Side-chain choices for an antibody against a BON domain-containing protein

The target was a BON domain-containing protein from Rhizobiaceae, and the sequence used may represent one domain of it.

Target sequence: MLFPVLSNGVLTPDLGSTEATIACVLAYTYGLEECRIDVSVRDDHVLLSGTAPSCEAIEMAIGIAADLSPRRVVSDIEIVAPTAA

The binder was an antibody Fv with these starting heavy and light chains: VH: EVQLVQSGAEVKKPGESLKISCKGSGYRSTVGYAGWVRQMPGKGLEWMGDIDLISGKTYYSEKFKVQVTISADKSISTAYLQWSSLKASDTAMYYCARTKDYSEINFAYWGQGTLVTVSS VL: DIVMTQTPLSLSVTPGQPASISCRSSQSLLDEDGKNLLHWYLQKPGQSPQLLIYEASNRDEGVPDRFSGSGSGTDFTLKISRVEAEDVGVYYCMQSYGSSETFGQGTKVEIK

In silico complex, binder last:
């Protein structure tokens, strides 16, 4: 069960806690289950890297990261076809 | 191929509003950032600001942030630059520019420019 | 804002000779991944700007190999090994380090 976290309840003074918050939200987001996204919060941007199955998944991840940080989002996420069913 | 097509030249009077557009086409994947660059007659390039085309977040040059509004409509791949009240000093060429994707803010694609003339 | 300073502001070059343009930033443009967030653009007479070099040293697609970029941190150089008539225009450096981008003043290159 997830509860909303207030912006002042997110540990924003520490780059690592913002990373953890973004990574946590991405991990629990419906539609991103096939993604392997690494989150790195830098002084000037949020870097998303790893793999995703589609452009739509990448766009959703970018939107989430942008909502959770005032920083620009930069993405190196590669599209990789999902494992065959 | 990627193309950025801007709206046509404008002749306006001080105090009038204006919204110019930049429509992109030919992208194969995710979009990126769309930016606006001013070039006053005989002068260099000035970055005015840009917009994250996914999130809608805007980033402005301190010089321009209270003077213009940048917006976008992702559904039609179009970015906008808007003034609520033009001044004669807004006379300039305005370029839109876009990144290839989200990997860097290096404006790889440029529109043809929109000449805005503001005079009484 | 990061101030970008280009030198020279104007350059007159004999065809076939080399040219060099300097760009200096008021703070380091080297990011945590080792990338220099400095880019070079050319605006030919009557045209829109075009990207030449990104991240200090990488040529954009279709850019001739006579153009090369170098430098790191605060000091960057664009070199043209043999200037041709089509290289006339104004060259700008631009930084994308923070959320706020800035251009240098431009360097006008002419053939004499």
């Amino acid at each position: 069960m997830l509860f909303p976290v207030l912006s002042n309840g997110v540990l924003t003074p520490d780059l690592g806690s913002t990373e953890a918050t973004i990574a946590c939200v991405l991990a629990y987001t419906y539609g991103l289950e096939e993604c392997r996204i690494d989150v790195s919060v830098r002084d000037d941007h949020v870097l998303l890297s790893g793999t995703a199955p589609s452009c739509e998944a990448i766009e959703m991840a970018i939107g989430i990261a942008a909502d959770l940080s005032p920083r620009r989002v930069v993405s190196d996420i590669e599209i990789v076809a999902p494992t065959a069913a | 191929e990627v193309q950025l097509v801007q709206s046509g030249a404008e002749v306006k009077k001080p105090g009038e509003s204006l919204k110019i557009s930049c429509k992109g086409s030919g992208y194969r994947s995710t979009v990126g950032y769309a930016g606006w660059v001013r070039q006053m007659p005989g002068k260099g390039l000035e970055w005015m600001g840009d917009i994250d085309l996914i999130s809608g977040k805007t980033y402005y040059s301190e010089k321009f942030k209270v003077q213009v509004t940048i917006s976008a409509d992702k559904s039609i791949s179009t970015a906008y630059l808007q003034w609520s009240s033009l001044k004669a000093s807004d006379t300039a060429m305005y370029y839109c520019a876009r990144t290839k994707d989200y990997s860097e803010i290096n404006f790889a694609y440029w529109g043809q420019g929109t000449l805005v003339t503001v005079s009484s | 804002d990061i101030v970008m300073t280009q030198t020279p502001l104007s350059l007159s070059v004999t065809p076939g000779q080399p040219a060099s343009i300097s760009c200096r930033s008021s703070q380091s443009l080297l990011d945590e991944d080792g990338k220099n967030l400095l880019h070079w653009y050319l605006q030919k007479p009557g045209q829109s700007p075009q990207l030449l070099i990104y991240e200090a040293s990488n040529r954009d697609e279709g850019v001739p190999d006579r153009f090369s970029g170098s430098g790191s941190g605060t000091d960057f150089t664009l070199k043209i090994s043999r200037v041709e008539a089509e290289d006339v225009g104004v060259y700008y450096c631009m930084q994308s380090y923070g959320s706020s981008e800035t251009f240098g003043q431009g360097t006008k290159v002419e053939i004499k």

The site on the target combined a helical face (C55, E59, I62, G63, A66), strand residues (H45, L47, R72 to S75) and adjoining loops (R42 to D44, S69 to R71, D76). Numbering runs sequentially along each chain rather than following an antibody scheme. Binder residues are labelled heavy or light, and unlabelled residues belong to the target. All structures and outcomes came from comparing computed predictions, and none was measured.

1. The first edit was light Y97L, in CDR-L3, where the tyrosine only grazed target D44. Predicted binding after the edit was about the same, and the starting design remained the running best. Leucine made equally marginal contact with D44, suggesting that neither side chain contributed much.

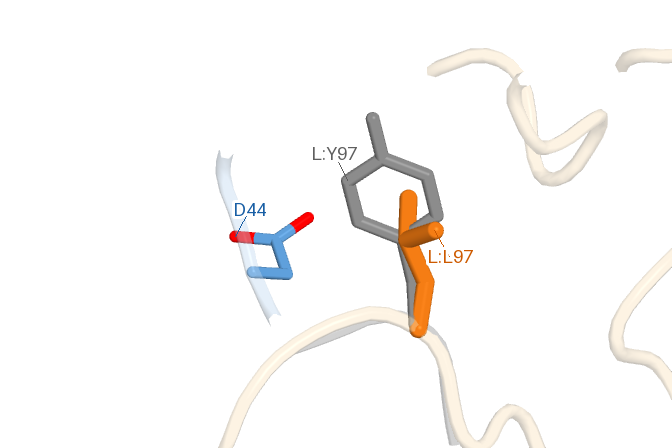
Light Y97L beside target D44, with the old side chain in gray, the new one in orange and the target in blue. Dashes in these pictures mark polar contacts in a single prediction; the discussion ignores those that don't recur across predictions.

2. Heavy D50Q replaced a CDR-H2 aspartate that formed a salt bridge with target R72. Put simply, the edit made the binder stick less tightly in the prediction, and it was dropped. The glutamine could not be placed reliably, but a neutral amide cannot pair charges with arginine, which probably explained the loss.

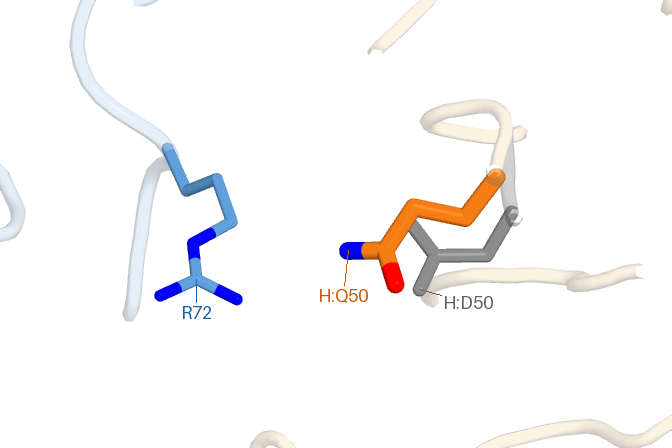
Heavy D50Q beside target R72.

3. Light S99G removed a CDR-L3 side chain at a position whose backbone hydrogen-bonded to target R72. The computed verdict was essentially unchanged binding, so serine stayed. Glycine kept the bond, which needs no side chain. A hydrogen bond from heavy Y59 to the R71 backbone disappeared without evident cost.

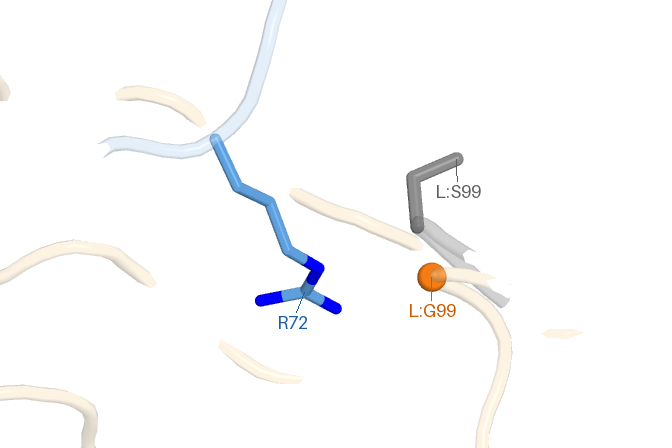
Light S99G beside target R72.

4. Light E101Y, also in CDR-L3, replaced a glutamate salt-bridged to target R72. The binder bearing it was predicted to engage the target more tightly than the running best, and took its place. Tyrosine both hydrogen-bonded to R72 and lay against it. Aromatic rings pack well on arginine, and with heavy D50 already supplying a countercharge, packing may have been worth more than another acid.

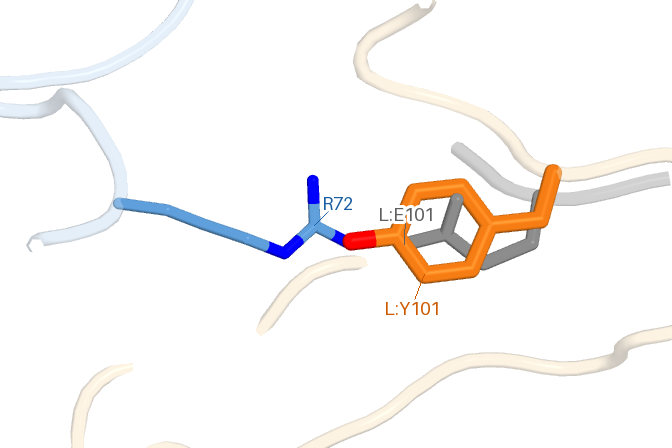
Light E101Y beside target R72.

5. Heavy Y59Q changed a CDR-H2 tyrosine that rested on target R72 and hydrogen-bonded to the backbone of P70 and R71. In its presence, modelled binding appeared greatly diminished, and tyrosine was retained. The glutamine's position was uncertain. Since glutamine can also form hydrogen bonds, the missing ring was the likelier cause.

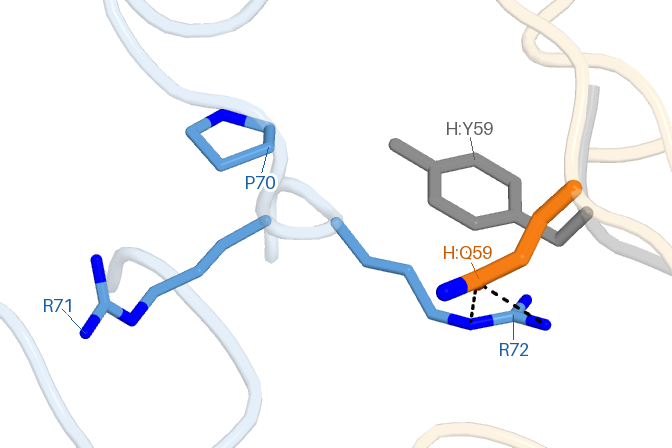
Heavy Y59Q with target P70, R71 and R72.

6. Light Y101D put an acid in place of the tyrosine that packed against and hydrogen-bonded to target R72. The edit was expected to leave the binder holding less tightly, and was not kept. Aspartate formed a salt bridge with R72, while heavy Y59 lost its bond to the P70 backbone. Both acids had now trailed tyrosine, supporting the inference that packing mattered more than charge here.

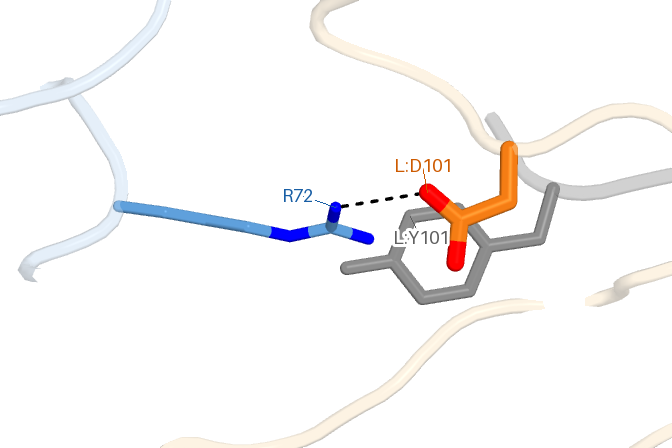
Light Y101D beside target R72.

7. Heavy Y59D again replaced the tyrosine lying on target R72 and bonded to the P70 and R71 backbone. Predicted binding after this edit was much weaker, so the running best stood. Aspartate had no dependable modelled position. A negative charge near the arginines was apparently no substitute for an aromatic surface.

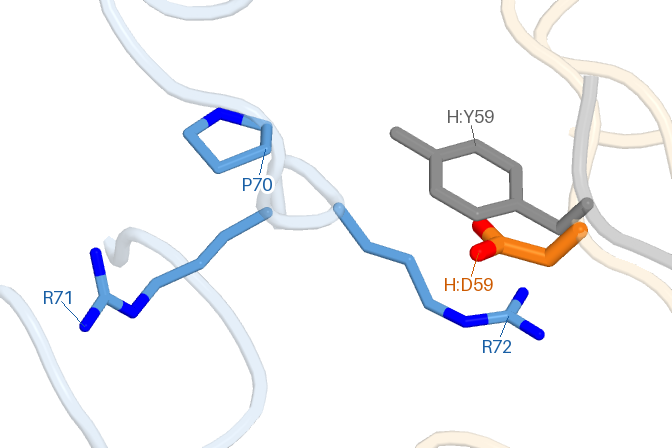
Heavy Y59D with target P70, R71 and R72.

8. Heavy K57F changed a CDR-H2 lysine that leaned on target A66 and hydrogen-bonded to the backbone of A66 and S69. Put simply, the modelled binder stuck far less tightly, and the edit was discarded. Phenylalanine kept only the packing on A66. Lysine's amino group suits the exposed carbonyls at a helix end, and a phenyl ring cannot donate those bonds, which likely accounted for the drop.

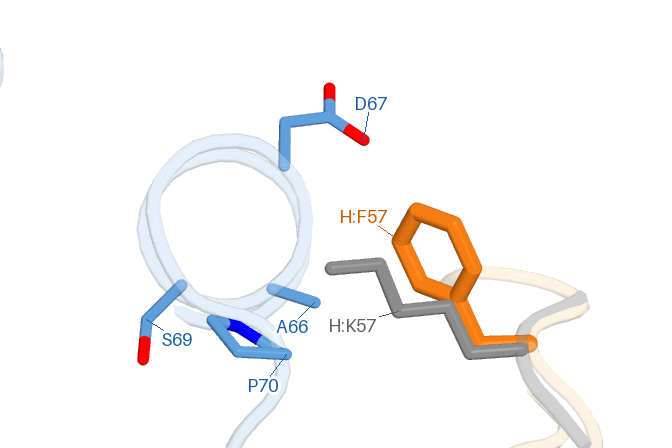
Heavy K57F with target A66, D67, S69 and P70.

9. This step combined heavy S29Y+D52G+Y59W. The CDR-H1 serine had no consistent target contact, the CDR-H2 aspartate brushed A66, and the tyrosine packed on R72 while bonding to the P70 and R71 backbone. The computed verdict was improved binding, and all three edits entered the running best. Heavy Y29 packed against C55 and I79, heavy G52 made no lasting contact, and heavy W59 lay on R72. Heavy Y102 also gained packing on V73. Added nonpolar contact may have helped, but no single edit could be credited.

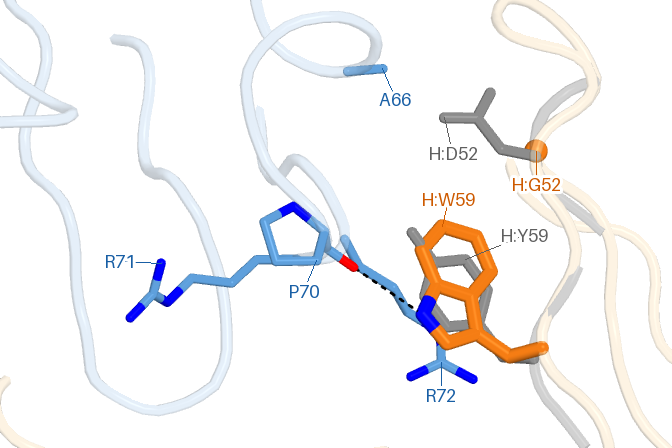
Heavy D52G+Y59W with target A66, P70, R71 and R72.

10. Heavy W59V put a small branched side chain where tryptophan covered target R72. The binder bearing it was predicted to engage far less tightly than the running best, so tryptophan stayed. Valine still touched R72, but heavy Y102 lost its packing on V73 and light E32 lost a hydrogen bond to the D43 backbone. Together with the glutamine and aspartate results, this suggested a need for a broad aromatic face.

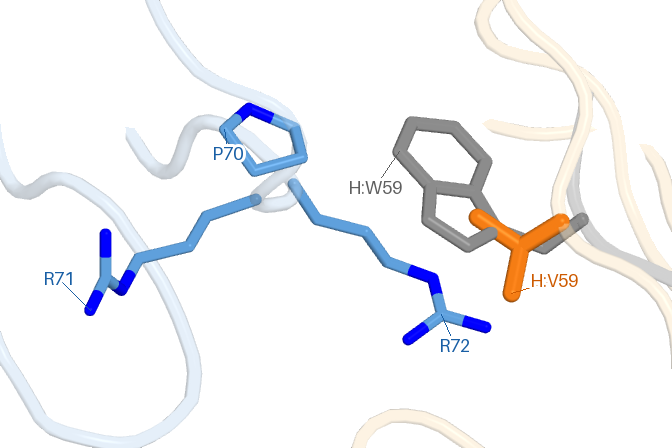
Heavy W59V with target P70, R71 and R72.

11. Heavy Y33W enlarged a CDR-H1 residue that packed on target R72 and hydrogen-bonded to the V73 backbone. In its presence, predicted binding appeared largely unaffected, and the edit was not carried forward. Tryptophan packed on V73 and V74 instead. Heavy R28 gained contact with C55 and salt bridges to E56 and E59, while heavy Y102 lost its V73 packing. Gains and losses may have cancelled.

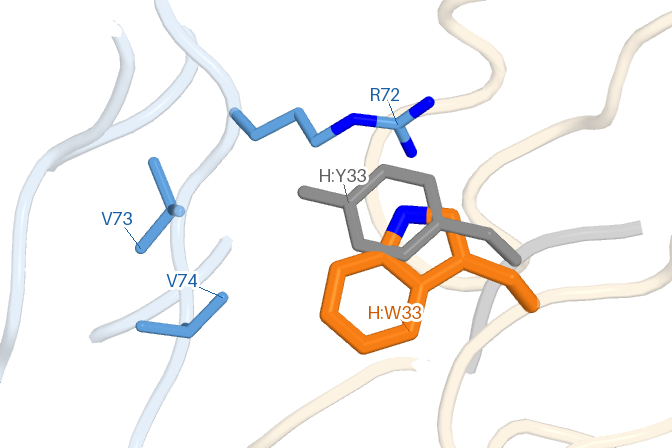
Heavy Y33W with target R72, V73 and V74.

12. Heavy I105L altered a CDR-H3 isoleucine that scarcely reached target V74. By the prediction, the edit probably left the binder holding more tightly, and it joined the running best. Leucine settled against V74. The two isomers differ in where they branch, so a better fit of shape was the likely reason.

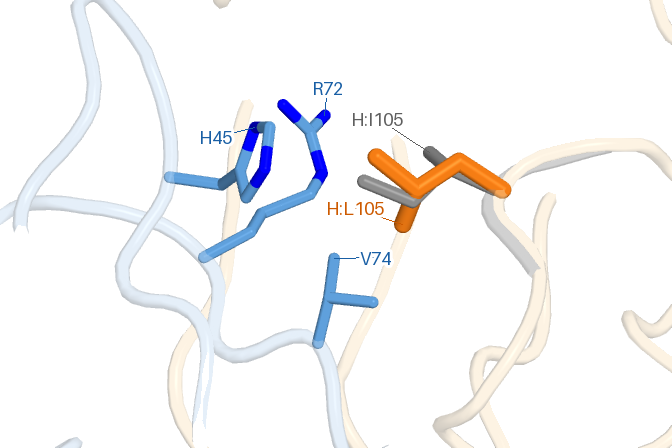
Heavy I105L with target H45, R72 and V74.

13. Heavy L105H replaced the leucine resting on target V74. Computed binding after the edit was weaker, and leucine was kept. Histidine contacted R72 as well as V74, so the contacts alone did not explain the result. Perhaps its polar ring suited the nonpolar valine less well.

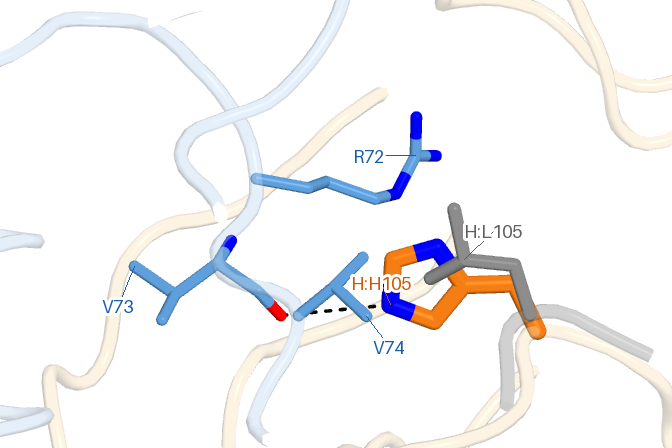
Heavy L105H with target R72, V73 and V74.

14. Heavy Y33F took the hydroxyl from the tyrosine that lay against target R72 and bonded to the V73 backbone. Put simply, the binder was predicted to stick less tightly, and tyrosine stayed. Phenylalanine preserved the R72 packing but not the hydrogen bond. Tryptophan had also lacked that bond, but it had brought new contacts that plausibly compensated.

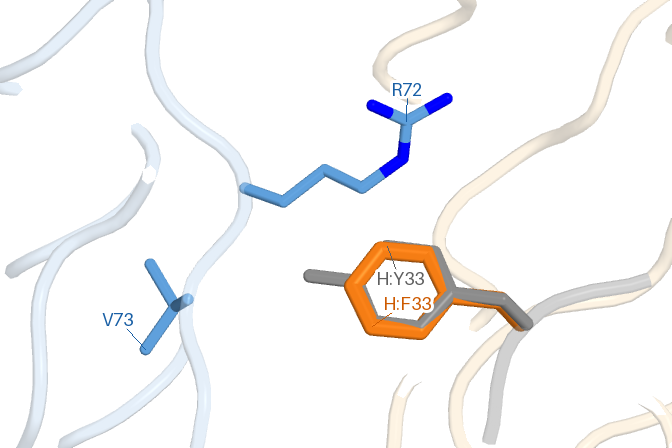
Heavy Y33F with target R72 and V73.

15. This step joined heavy S55R + heavy S103A + light Y101T. The CDR-H2 serine skimmed target A66, the CDR-H3 serine lightly touched V74 to D76, and the tyrosine packed on and hydrogen-bonded to R72. With these edits, modelled binding appeared diminished, and none was kept. Heavy R55 lay along G63, A66 and D67, bonding to the G63 backbone and forming a salt bridge with D67. Heavy A103 stayed peripheral, and light T101 made no regular contact. Elsewhere, heavy L105 reached R72, heavy K74 lost its salt bridge to E59, and light E32 no longer sat near the like-charged D43. Losing the tyrosine may have outweighed the gains, though this step did not isolate it.

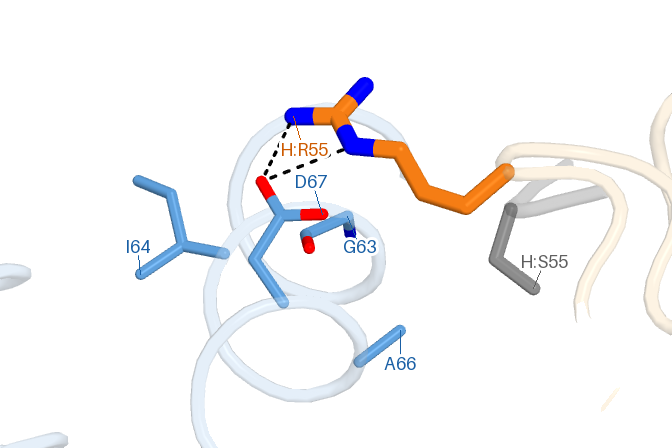
Heavy S55R with target G63, I64, A66 and D67.

16. Heavy D50Y placed a ring where aspartate paired with target R72. The binder bearing it was computed to engage far less tightly than the running best, which stood. The tyrosine hydrogen-bonded to R72 and packed on it, and the surrounding contacts shifted. R72 gained packing from heavy L105 and backbone bonds from light S96 and light Y97, but lost packing from heavy Y33 and light Y101 and its bond to light S99. As with glutamine, the missing countercharge probably hurt, and here extra bulk may also have disturbed the pocket.

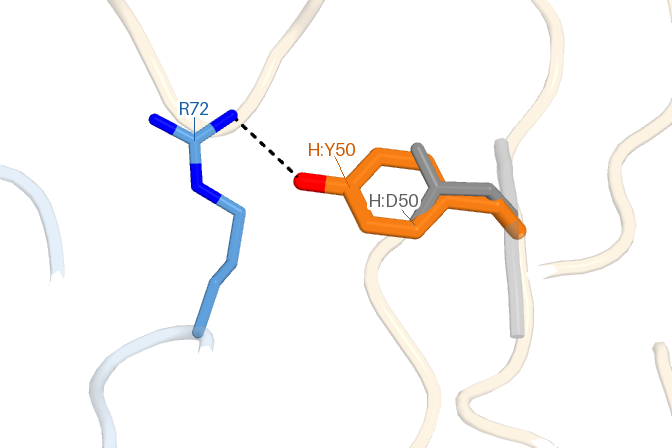
Heavy D50Y beside target R72.

17. Heavy I54R+S55F+K57W changed CDR-H2 along the target helix. The isoleucine packed on E59 and I62, the serine grazed A66, and the lysine rested on A66 while bonding to the A66 and S69 backbone. In their presence, predicted binding appeared sharply diminished, and the edits were dropped. Heavy R54 hardly reached E59, heavy F55 covered I62, G63 and A66, and heavy W57 bonded to the A66 backbone and touched P70. Among other shifts, heavy Y29 gained packing on E59 while heavy K74 lost its salt bridge there. Removing the lysine had been costly in step 8 and may have contributed, but the effects could not be separated.

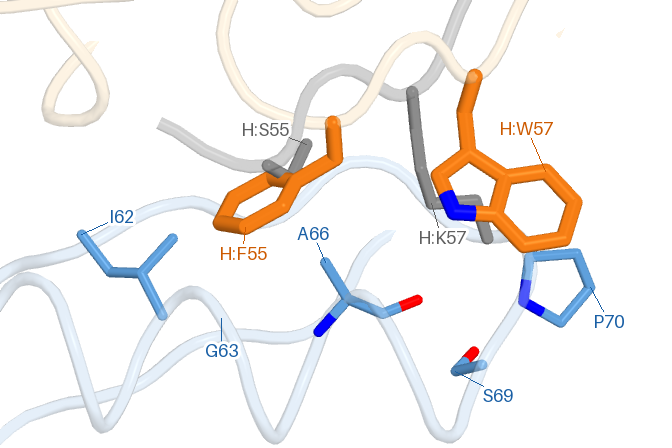
Heavy S55F+K57W with target I62, G63, A66, S69 and P70.

The overall best design came from step 12 and carried light E101Y with heavy S29Y+D52G+Y59W+I105L. Its predicted binding was far better than that of the start, and its interface was modelled with confidence.

Final sequences: VH: EVQLVQSGAEVKKPGESLKISCKGSGYRYTVGYAGWVRQMPGKGLEWMGDIGLISGKTWYSEKFKVQVTISADKSISTAYLQWSSLKASDTAMYYCARTKDYSELNFAYWGQGTLVTVSS VL: DIVMTQTPLSLSVTPGQPASISCRSSQSLLDEDGKNLLHWYLQKPGQSPQLLIYEASNRDEGVPDRFSGSGSGTDFTLKISRVEAEDVGVYYCMQSYGSSYTFGQGTKVEIK

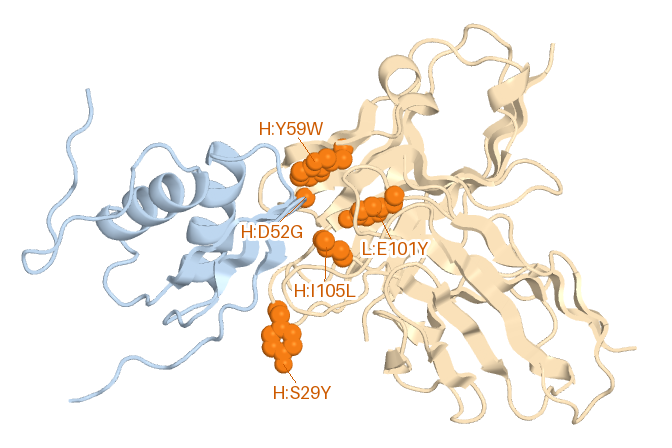
The whole final complex, with the target in pale blue, the binder in pale orange and side chains that differ from the start as orange spheres.

The predictions favored a binder that surrounded target R72 with complementary partners: a compact acid at heavy 50, tyrosine at light 101, and a large aromatic at heavy 59. Along the same strand, they favored leucine at heavy 105 against V74 and tyrosine at heavy 33 bonding to the V73 backbone, although tryptophan did about as well there. At the helix end, they preferred lysine at heavy 57 for the A66 and S69 backbone. Heavy T30, I54, K74 and Y102 and light E32 and D33 also lined the interface but were never varied alone, while light 97 and light 99 tolerated the edits tried. The changes to avoid, by these predictions, were removing the charge at heavy 50, giving up the rings at heavy 59 or light 101, putting phenylalanine at heavy 33 or heavy 57, and placing histidine at heavy 105.